# Fitting a minibinder to a GCN5-related N-acetyltransferase

The starting design is a 94-residue minibinder that rests mainly on its fourth helix against a GCN5-related N-acetyltransferase from Terriglobia. All structures and effects described here come from computation, and none from experiment.

Target sequence: MRLEPLSIAAAPALLAMMRLMQIDDPWSVPFDEARALAAVELMLRNPNFGLAWFLEHDGRHIGYIVLSWDYSLEYGGRNAWVDEFFIFSEFRGKGFGAQALELFEQEALAAGATAIHLGVNPGNPAEHLYRRSGFVGHQRYLMTKFLS

Starting binder: GKLSPEELKKAYEEMKKEALEALKNGDKDKAAEAINKFVDKISGNLSPETVKNLKEYIEKATDELLMLVIFIFEFFVKSGEHSLKVIEIAFKVD

A model of the two together, with the target as the first chain:
């Protein structure tokens, strides 16, 4: 497996995969294609916001992963979030998730990140993958206030 | 050769209707057949390598991957874009 960086020309292909992800793992907010495409394009033009990769295996895209950059005094500076992470269902349970996270970690380390974060809902089977990959849970809640 | 934007939209909507109905009924082969007919109609816009890669992808695709193909073609058609770039990026094999 390798991480294939997205060019701006690949934004529609990423959007199609994000649309497909909504079937199995919908966002907490409604998926608006125009808003999502605009956000993807802005990120691809501004790598200081984040990075996106296709997950490639045997010359095929099998999913995608998105890094959003963060800065945290608690964790000592630059951090990274696994913002989006999707593997096509036929490729799940074959170790590709762990491989993707390992490669994502290498990218974050190379950029000077000191920690990697993600959110996972209670009962989500992916929690087992994350714990095996070295993620530790917190006693804190992630809380969101919408400003618009 | 190549379809006009109006002809392309019509061909896409016919394919989408047939393919999604087939997938809803659990008939992956019928869905793949509908998608392959659309590929044949747009093959003049694509390199022979891209057509080959698409057909191999569709032949081996699960229902989920066939839906991905439909969504990628939808973007290509709706944008009014005649560029091969989106399709080539999505289905190009190294």
């Amino acid at each position: 497996m390798r991480l294939e960086p997205l060019s701006i020309a690949a934004a529609p292909a990423l959007l199609a995969m994000m649309r497909l992800m909504q079937i199995d793992d919908p966002w907490s907010v409604p998926f608006d294609e125009a808003r999502a495409l605009a956000a993807v394009e802005l990120m691809l033009r501004n790598p200081n916001f984040g990075l996106a990769w296709f997950l490639e295996h045997d010359g095929r895209h099998i999913g995608y992963i998105v890094l959003s950059w963060d800065y945290s005094l608690e964790y000592g500076g630059r951090n990274a979030w696994v913002d989006e992470f999707f593997i096509f269902s036929e490729f799940r349970g074959k170790g590709f998730g762990a491989q993707a996270l390992e490669l994502f970690e290498q990218e974050a380390l190379a950029a000077g990140a000191t920690a990697i974060h993600l959110g996972v809902n209670p009962g989500n089977p992916a929690e087992h993958l994350y714990r095996r990959s070295g993620f530790v849970g917190h006693q804190r809640y992630l809380m969101t206030k919408f400003l618009s | 050769g190549k379809l006009s934007p109006e002809e392309l939209k019509k061909a896409y909507e016919e394919m989408k209707k047939e393919a999604l109905e087939a997938l809803k009924n659990g008939d992956k082969d019928k869905a793949a057949e509908a998608i392959n007919k659309f590929v044949d109609k747009i093959s003049g816009n694509l390199s022979p390598e891209t057509v080959k890669n698409l057909k191999e992808y569709i032949e081996k695709a699960t229902d989920e991957l066939l839906m991905l193909v439909i969504f990628i073609f939808e973007f290509f058609v709706k944008s009014g874009e005649h560029s091969l770039k989106v399709i080539e990026i999505a289905f190009k094999v190294d």

On binder helix 4, M67, L68, F71, I72 and F75 cover a largely nonpolar helical face of the target, running from P12 to I23, while E74 forms a salt bridge with target R19. At one end of this patch, binder T62 and E64 hydrogen-bond to target E90 and S89, respectively. At the other, V86 and I89 of binder helix 5 lie against target A9, A10 and P12.

## Helix 4 and the loop before it

Would the binder bind better or worse after T62S? Better, the prediction says. This loop residue keeps its hydrogen bond to target E90 but stops packing against it. Serine retains threonine's hydroxyl without the methyl group, so the hydroxyl is probably the useful part. This variant becomes the current lead.

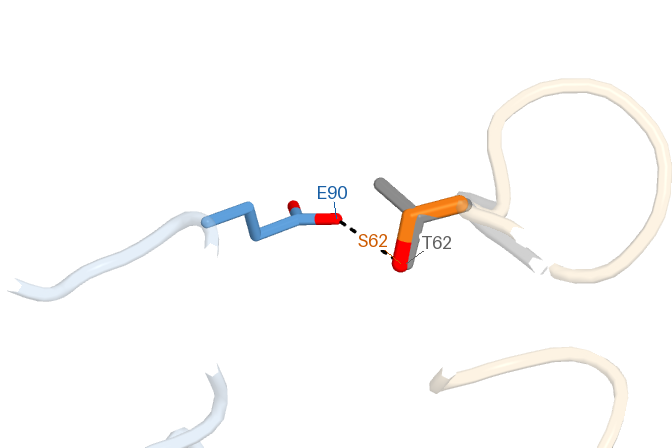
T62S beside target E90, with the old side chain in gray, the new one in orange and the target in blue. Only one of the repeated predictions is pictured each time, with dashes for its possible hydrogen bonds; the description keeps to bonds found in a majority of the models.

Does binding survive L68F intact? Yes, and it is predicted to improve. Leucine on helix 4 touches target A16, M17 and F88, and phenylalanine keeps those partners while reaching L20. The larger ring plausibly fills this hydrophobic site more fully. Elsewhere, binder K85 meets target A9, and binder K16 no longer sits near the like-charged target R19. The mutation is carried forward.

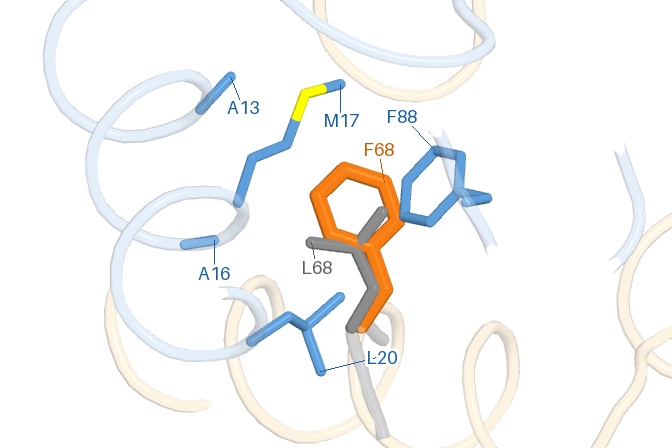
L68F among target A13, A16, M17, L20 and F88.

Is E64K together with F75Q a neutral change? No, it is predicted to be highly detrimental. In the current lead, E64 hydrogen-bonds to target S89 and lies against L20 and F88, while binder F75 covers target P12 and L15. The variant cannot be placed reliably, so its contacts are unknown. Charge reversal, loss of the ring or both could be responsible, and neither mutation is kept.

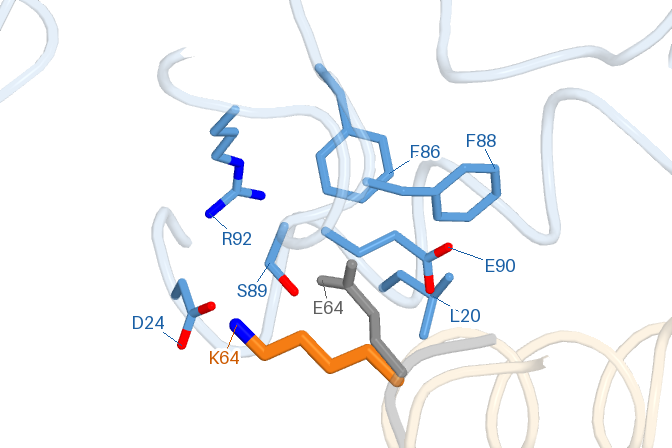
E64K, with the variant laid onto the earlier pose, near target L20, D24, F86, F88, S89, E90 and R92.

Is V69A a gain, a loss or a wash? A computed gain. Neither side chain at this helix 4 position makes lasting contact with the target, so direct contacts do not explain it. A backbone hydrogen bond appears between binder A90 and target H61, which may reflect a small shift in how the binder settles. A69 joins the current lead.

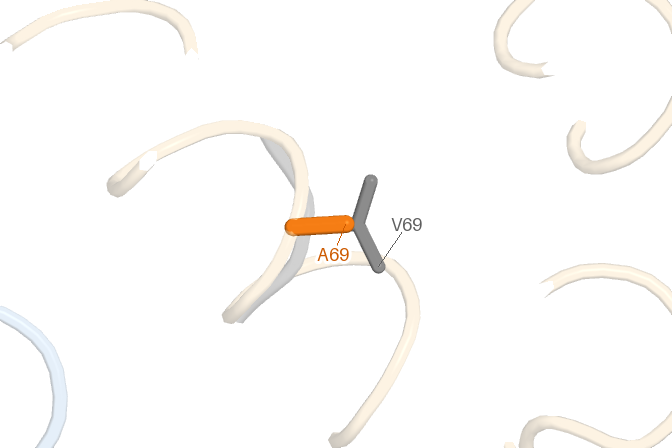
V69A, with no target residue close enough to draw.

Does E74I hurt binding to the target? Yes, predicted binding suffers badly. Glutamate on helix 4 pairs with target R19, whereas isoleucine only grazes target E33. The salt bridge appears to be worth more than relief from the nearby negative charge of E33. Binder M67 gains contact with target I23, but binder Y57 and A90 lose theirs with target R60 and H61. E74 stays.

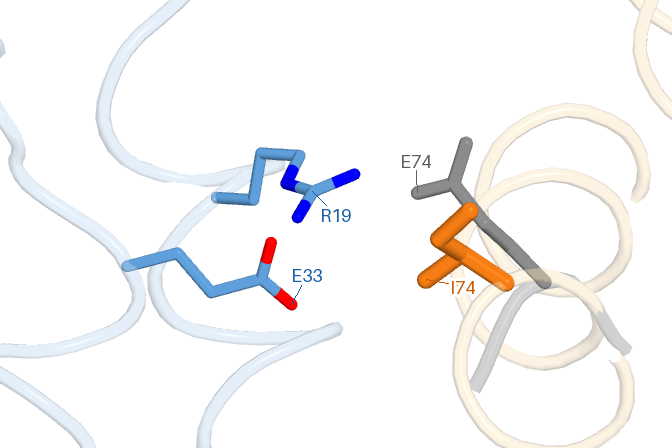
E74I beside target R19 and E33.

## The edges of the interface

How would you describe the impact of K85Y on binding? Negative, according to the prediction. Lysine on helix 5 only brushes target A9, and tyrosine rests against it more fully. That added contact does not explain the loss, but it shows that touching more of the target need not help. The current lead keeps K85.

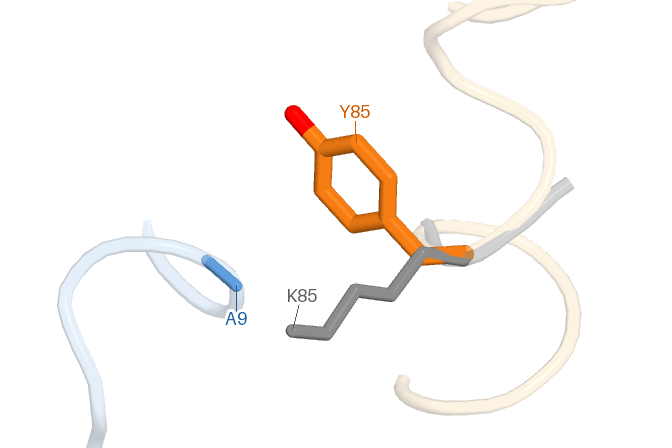
K85Y beside target A9.

Would binding be better or worse after E64R? Far worse, as modelled. Arginine turns an unfavorable charge pairing with target D24 into a salt bridge and still touches L20, while binder M67 gains packing. However, it gives up glutamate's hydrogen bonds to the backbone and side chain of target S89, its salt bridge with R92 and its contact with F88. The bond from binder A90 to target H61 also goes. The new ion pair apparently cannot replace that network, so E64 stays.

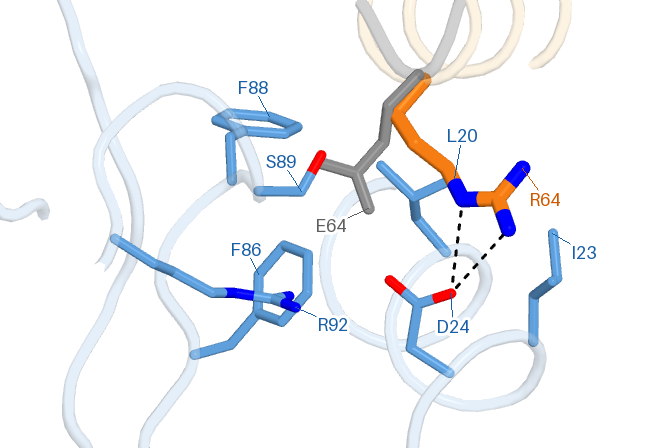
E64R among target L20, I23, D24, F86, F88, S89 and R92.

Does binding come through Y57S intact? No, it is expected to weaken. Tyrosine on helix 3 leans on target R60, and serine is probably too short to reach it. Contacts from binder L65 to target E90 and from binder A90 to target H61 disappear too. The mutation is dropped.

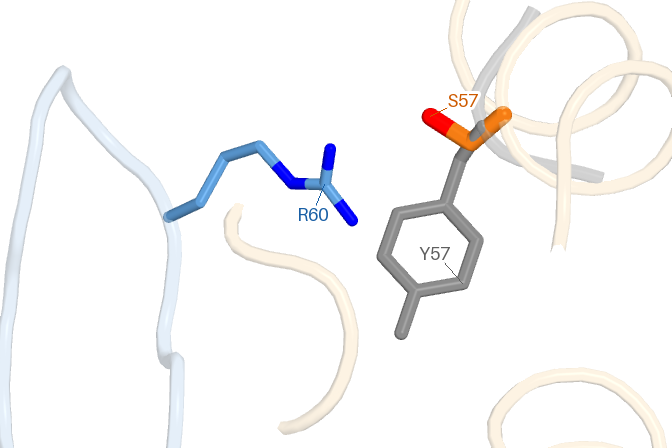
Y57S beside target R60.

## The hydrophobic face of helix 4

Is the combination of F68L and F71Q neutral for binding? No, it is computed to be very damaging, and no dependable bound arrangement emerges. In the current lead, both rings touch target A16 and L20, with F68 also reaching target M17 and F88, and F71 target R19. Earlier designs dock with leucine at position 68, which casts suspicion on the polar glutamine, although this round does not isolate it. Both phenylalanines stay.

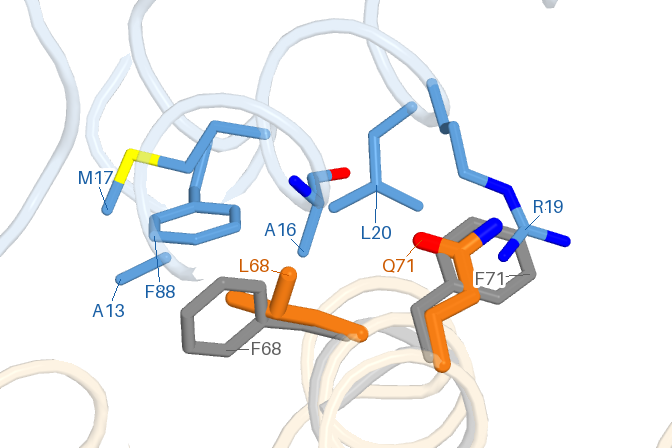
F68L and F71Q, with the variant laid onto the earlier pose, near target A13, A16, M17, R19, L20 and F88.

A quick check on I72P: gain, loss or wash? A large predicted loss. Isoleucine covers target A13 and A16, while proline keeps only A16. Binder M67 picks up target L20, but binder A90 loses its bond to target H61. Proline lacks the backbone NH that a helix uses for hydrogen bonding, so distortion of helix 4 is a likely cause. I72 is retained.

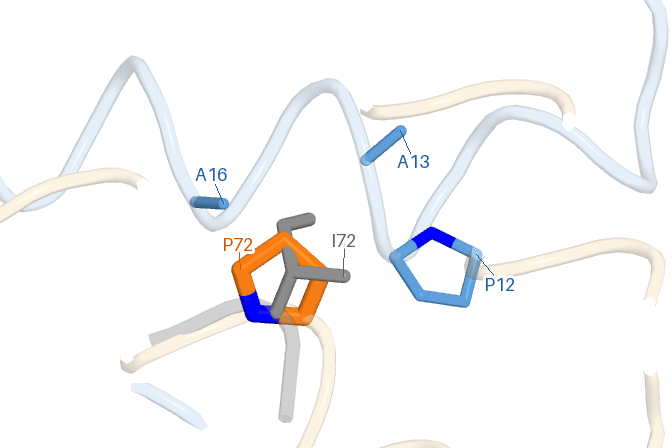
I72P beside target P12, A13 and A16.

Would F68K hurt binding? Yes, severely, by this prediction. Phenylalanine nestles among target A16, M17, L20 and F88, whereas the lysine variant has no trustworthy placement. Burying a charge among these nonpolar side chains would be costly, which fits leucine being tolerated here and phenylalanine preferred. The current lead is unchanged.

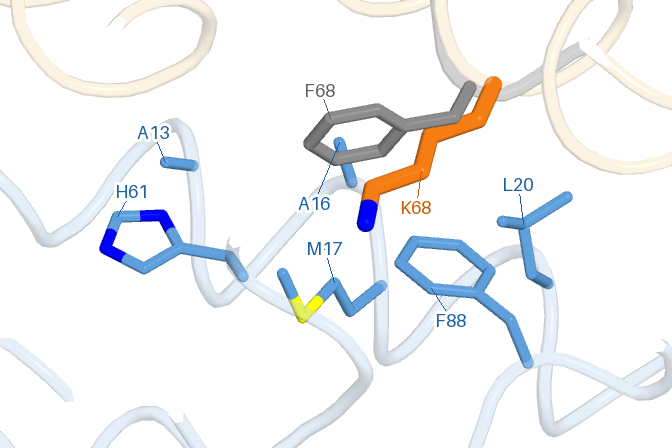
F68K, with the variant laid onto the earlier pose, near target A13, A16, M17, L20, H61 and F88.

What is the impact of M67L together with F75Y? Positive, the modelling suggests. Leucine sits against target L20, which methionine only skims. Tyrosine keeps phenylalanine's contact with target P12, adds L15 and A16, and hydrogen-bonds to R19 and E33. A ring tipped with a hydroxyl seems suited to this border between nonpolar and charged surface, though the credit cannot be divided between the mutations. Both enter the current lead.

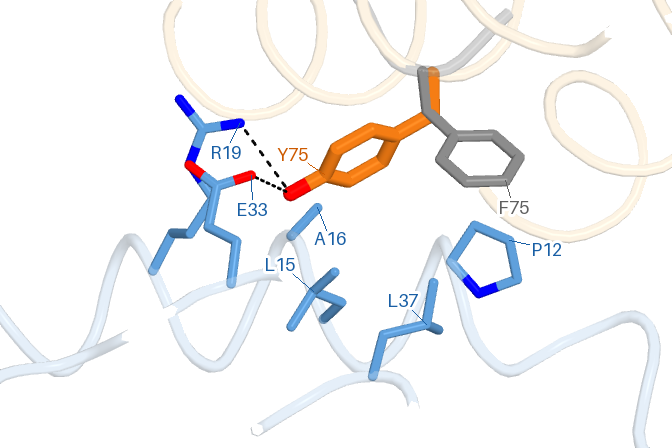
F75Y among target P12, L15, A16, R19, E33 and L37.

Would the binder do better or worse after I72V? Neither, as predicted binding is similar. Valine loses target A13 and scarcely reaches A16, while binder Y75 gains packing against target E33. This tolerance suggests that proline's penalty comes more from the backbone than from lost contact. The current lead keeps I72.

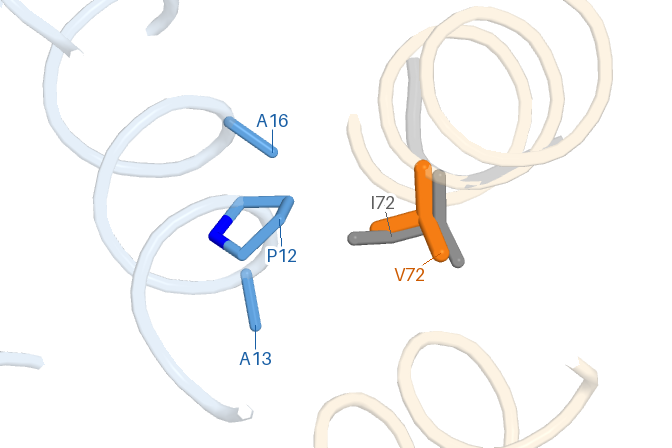
I72V beside target P12, A13 and A16.

## Helix 5 and its surroundings

Does binding survive Y75N with I89V? It is predicted to weaken. Asparagine on helix 4 holds only target P12, giving up packing with L15 and A16 and hydrogen bonds to R19 and E33. Valine on helix 5 keeps target A10 but loses A9 and a backbone hydrogen bond to H61. Either shortened side chain could account for the decline, and neither is kept.

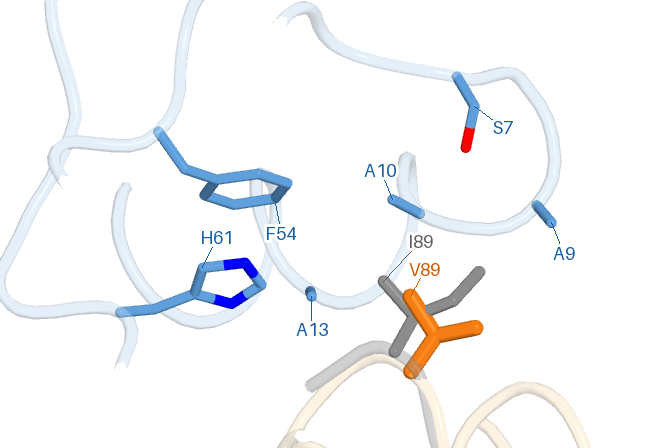
I89V among target S7, A9, A10, A13, F54 and H61.

Is K85R neutral as far as binding goes? Yes, it is computed to be about neutral. Lysine's glancing contact with target A9 disappears, and arginine finds no steady partner. Both are flexible and positively charged, which may be why this swap is tolerated where tyrosine is not. K85 stays.

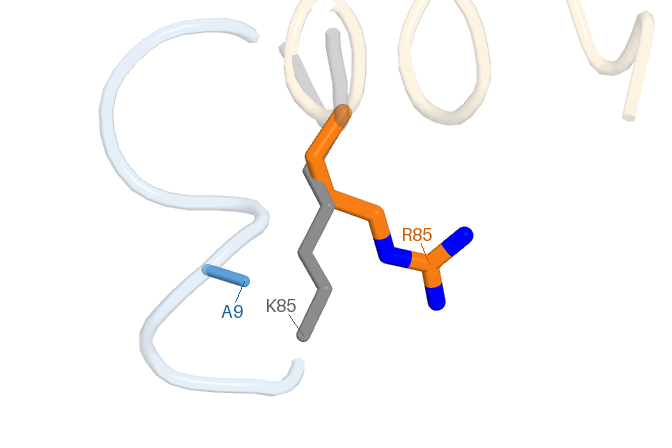
K85R beside target A9.

Is V93I a gain, a loss or a wash? A predicted wash. Neither side chain in this loop after helix 5 engages the target consistently, so the extra carbon probably has little to act on. The mutation is not carried forward.

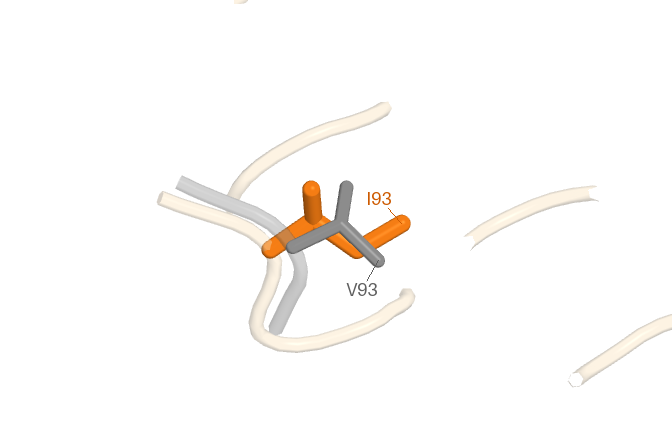
V93I, with no target residue near enough to show.

## The whole interface

The best design carries T62S, M67L, L68F, V69A and F75Y. It is predicted to bind far better than the start, with a confidently modelled interface.

Final binder: GKLSPEELKKAYEEMKKEALEALKNGDKDKAAEAINKFVDKISGNLSPETVKNLKEYIEKASDELLLFAIFIFEYFVKSGEHSLKVIEIAFKVD

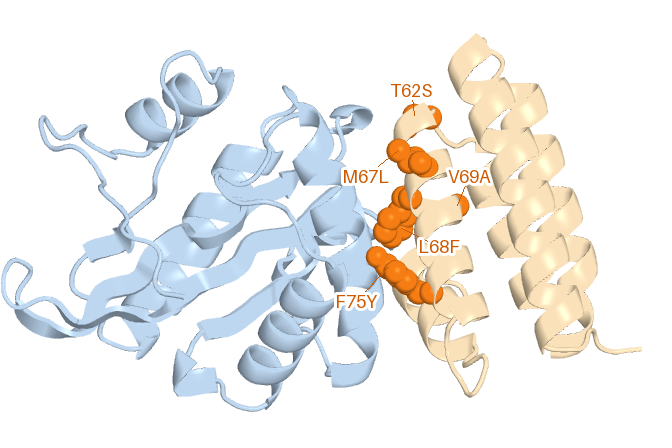
The final complex, with the target in pale blue, the binder in pale orange and side chains that differ from the start as orange spheres.

The predictions favor an unbroken helix 4 with a hydrophobic face over target A16, M17, L20 and F88. Phenylalanine does best of the residues tried at binder position 68, supported by F71 and by isoleucine or valine at 72. Binder L67 and Y75 are favored as a pair, with the tyrosine reaching the charged rim.

Glutamates anchor the two ends of this face: binder E64 at target S89, and binder E74 at target R19. Farther out, the favored design keeps binder Y57 against target R60, binder I89 against target A9 and A10, a serine at binder position 62 and a small alanine at 69.

The binder changes to avoid are a positive charge at 64 or 68, proline at 72, loss of the acid at 74, serine at 57 and tyrosine at 85. Replacing the rings at 71 or 75 with amides also looks risky, although that evidence comes only from paired mutations.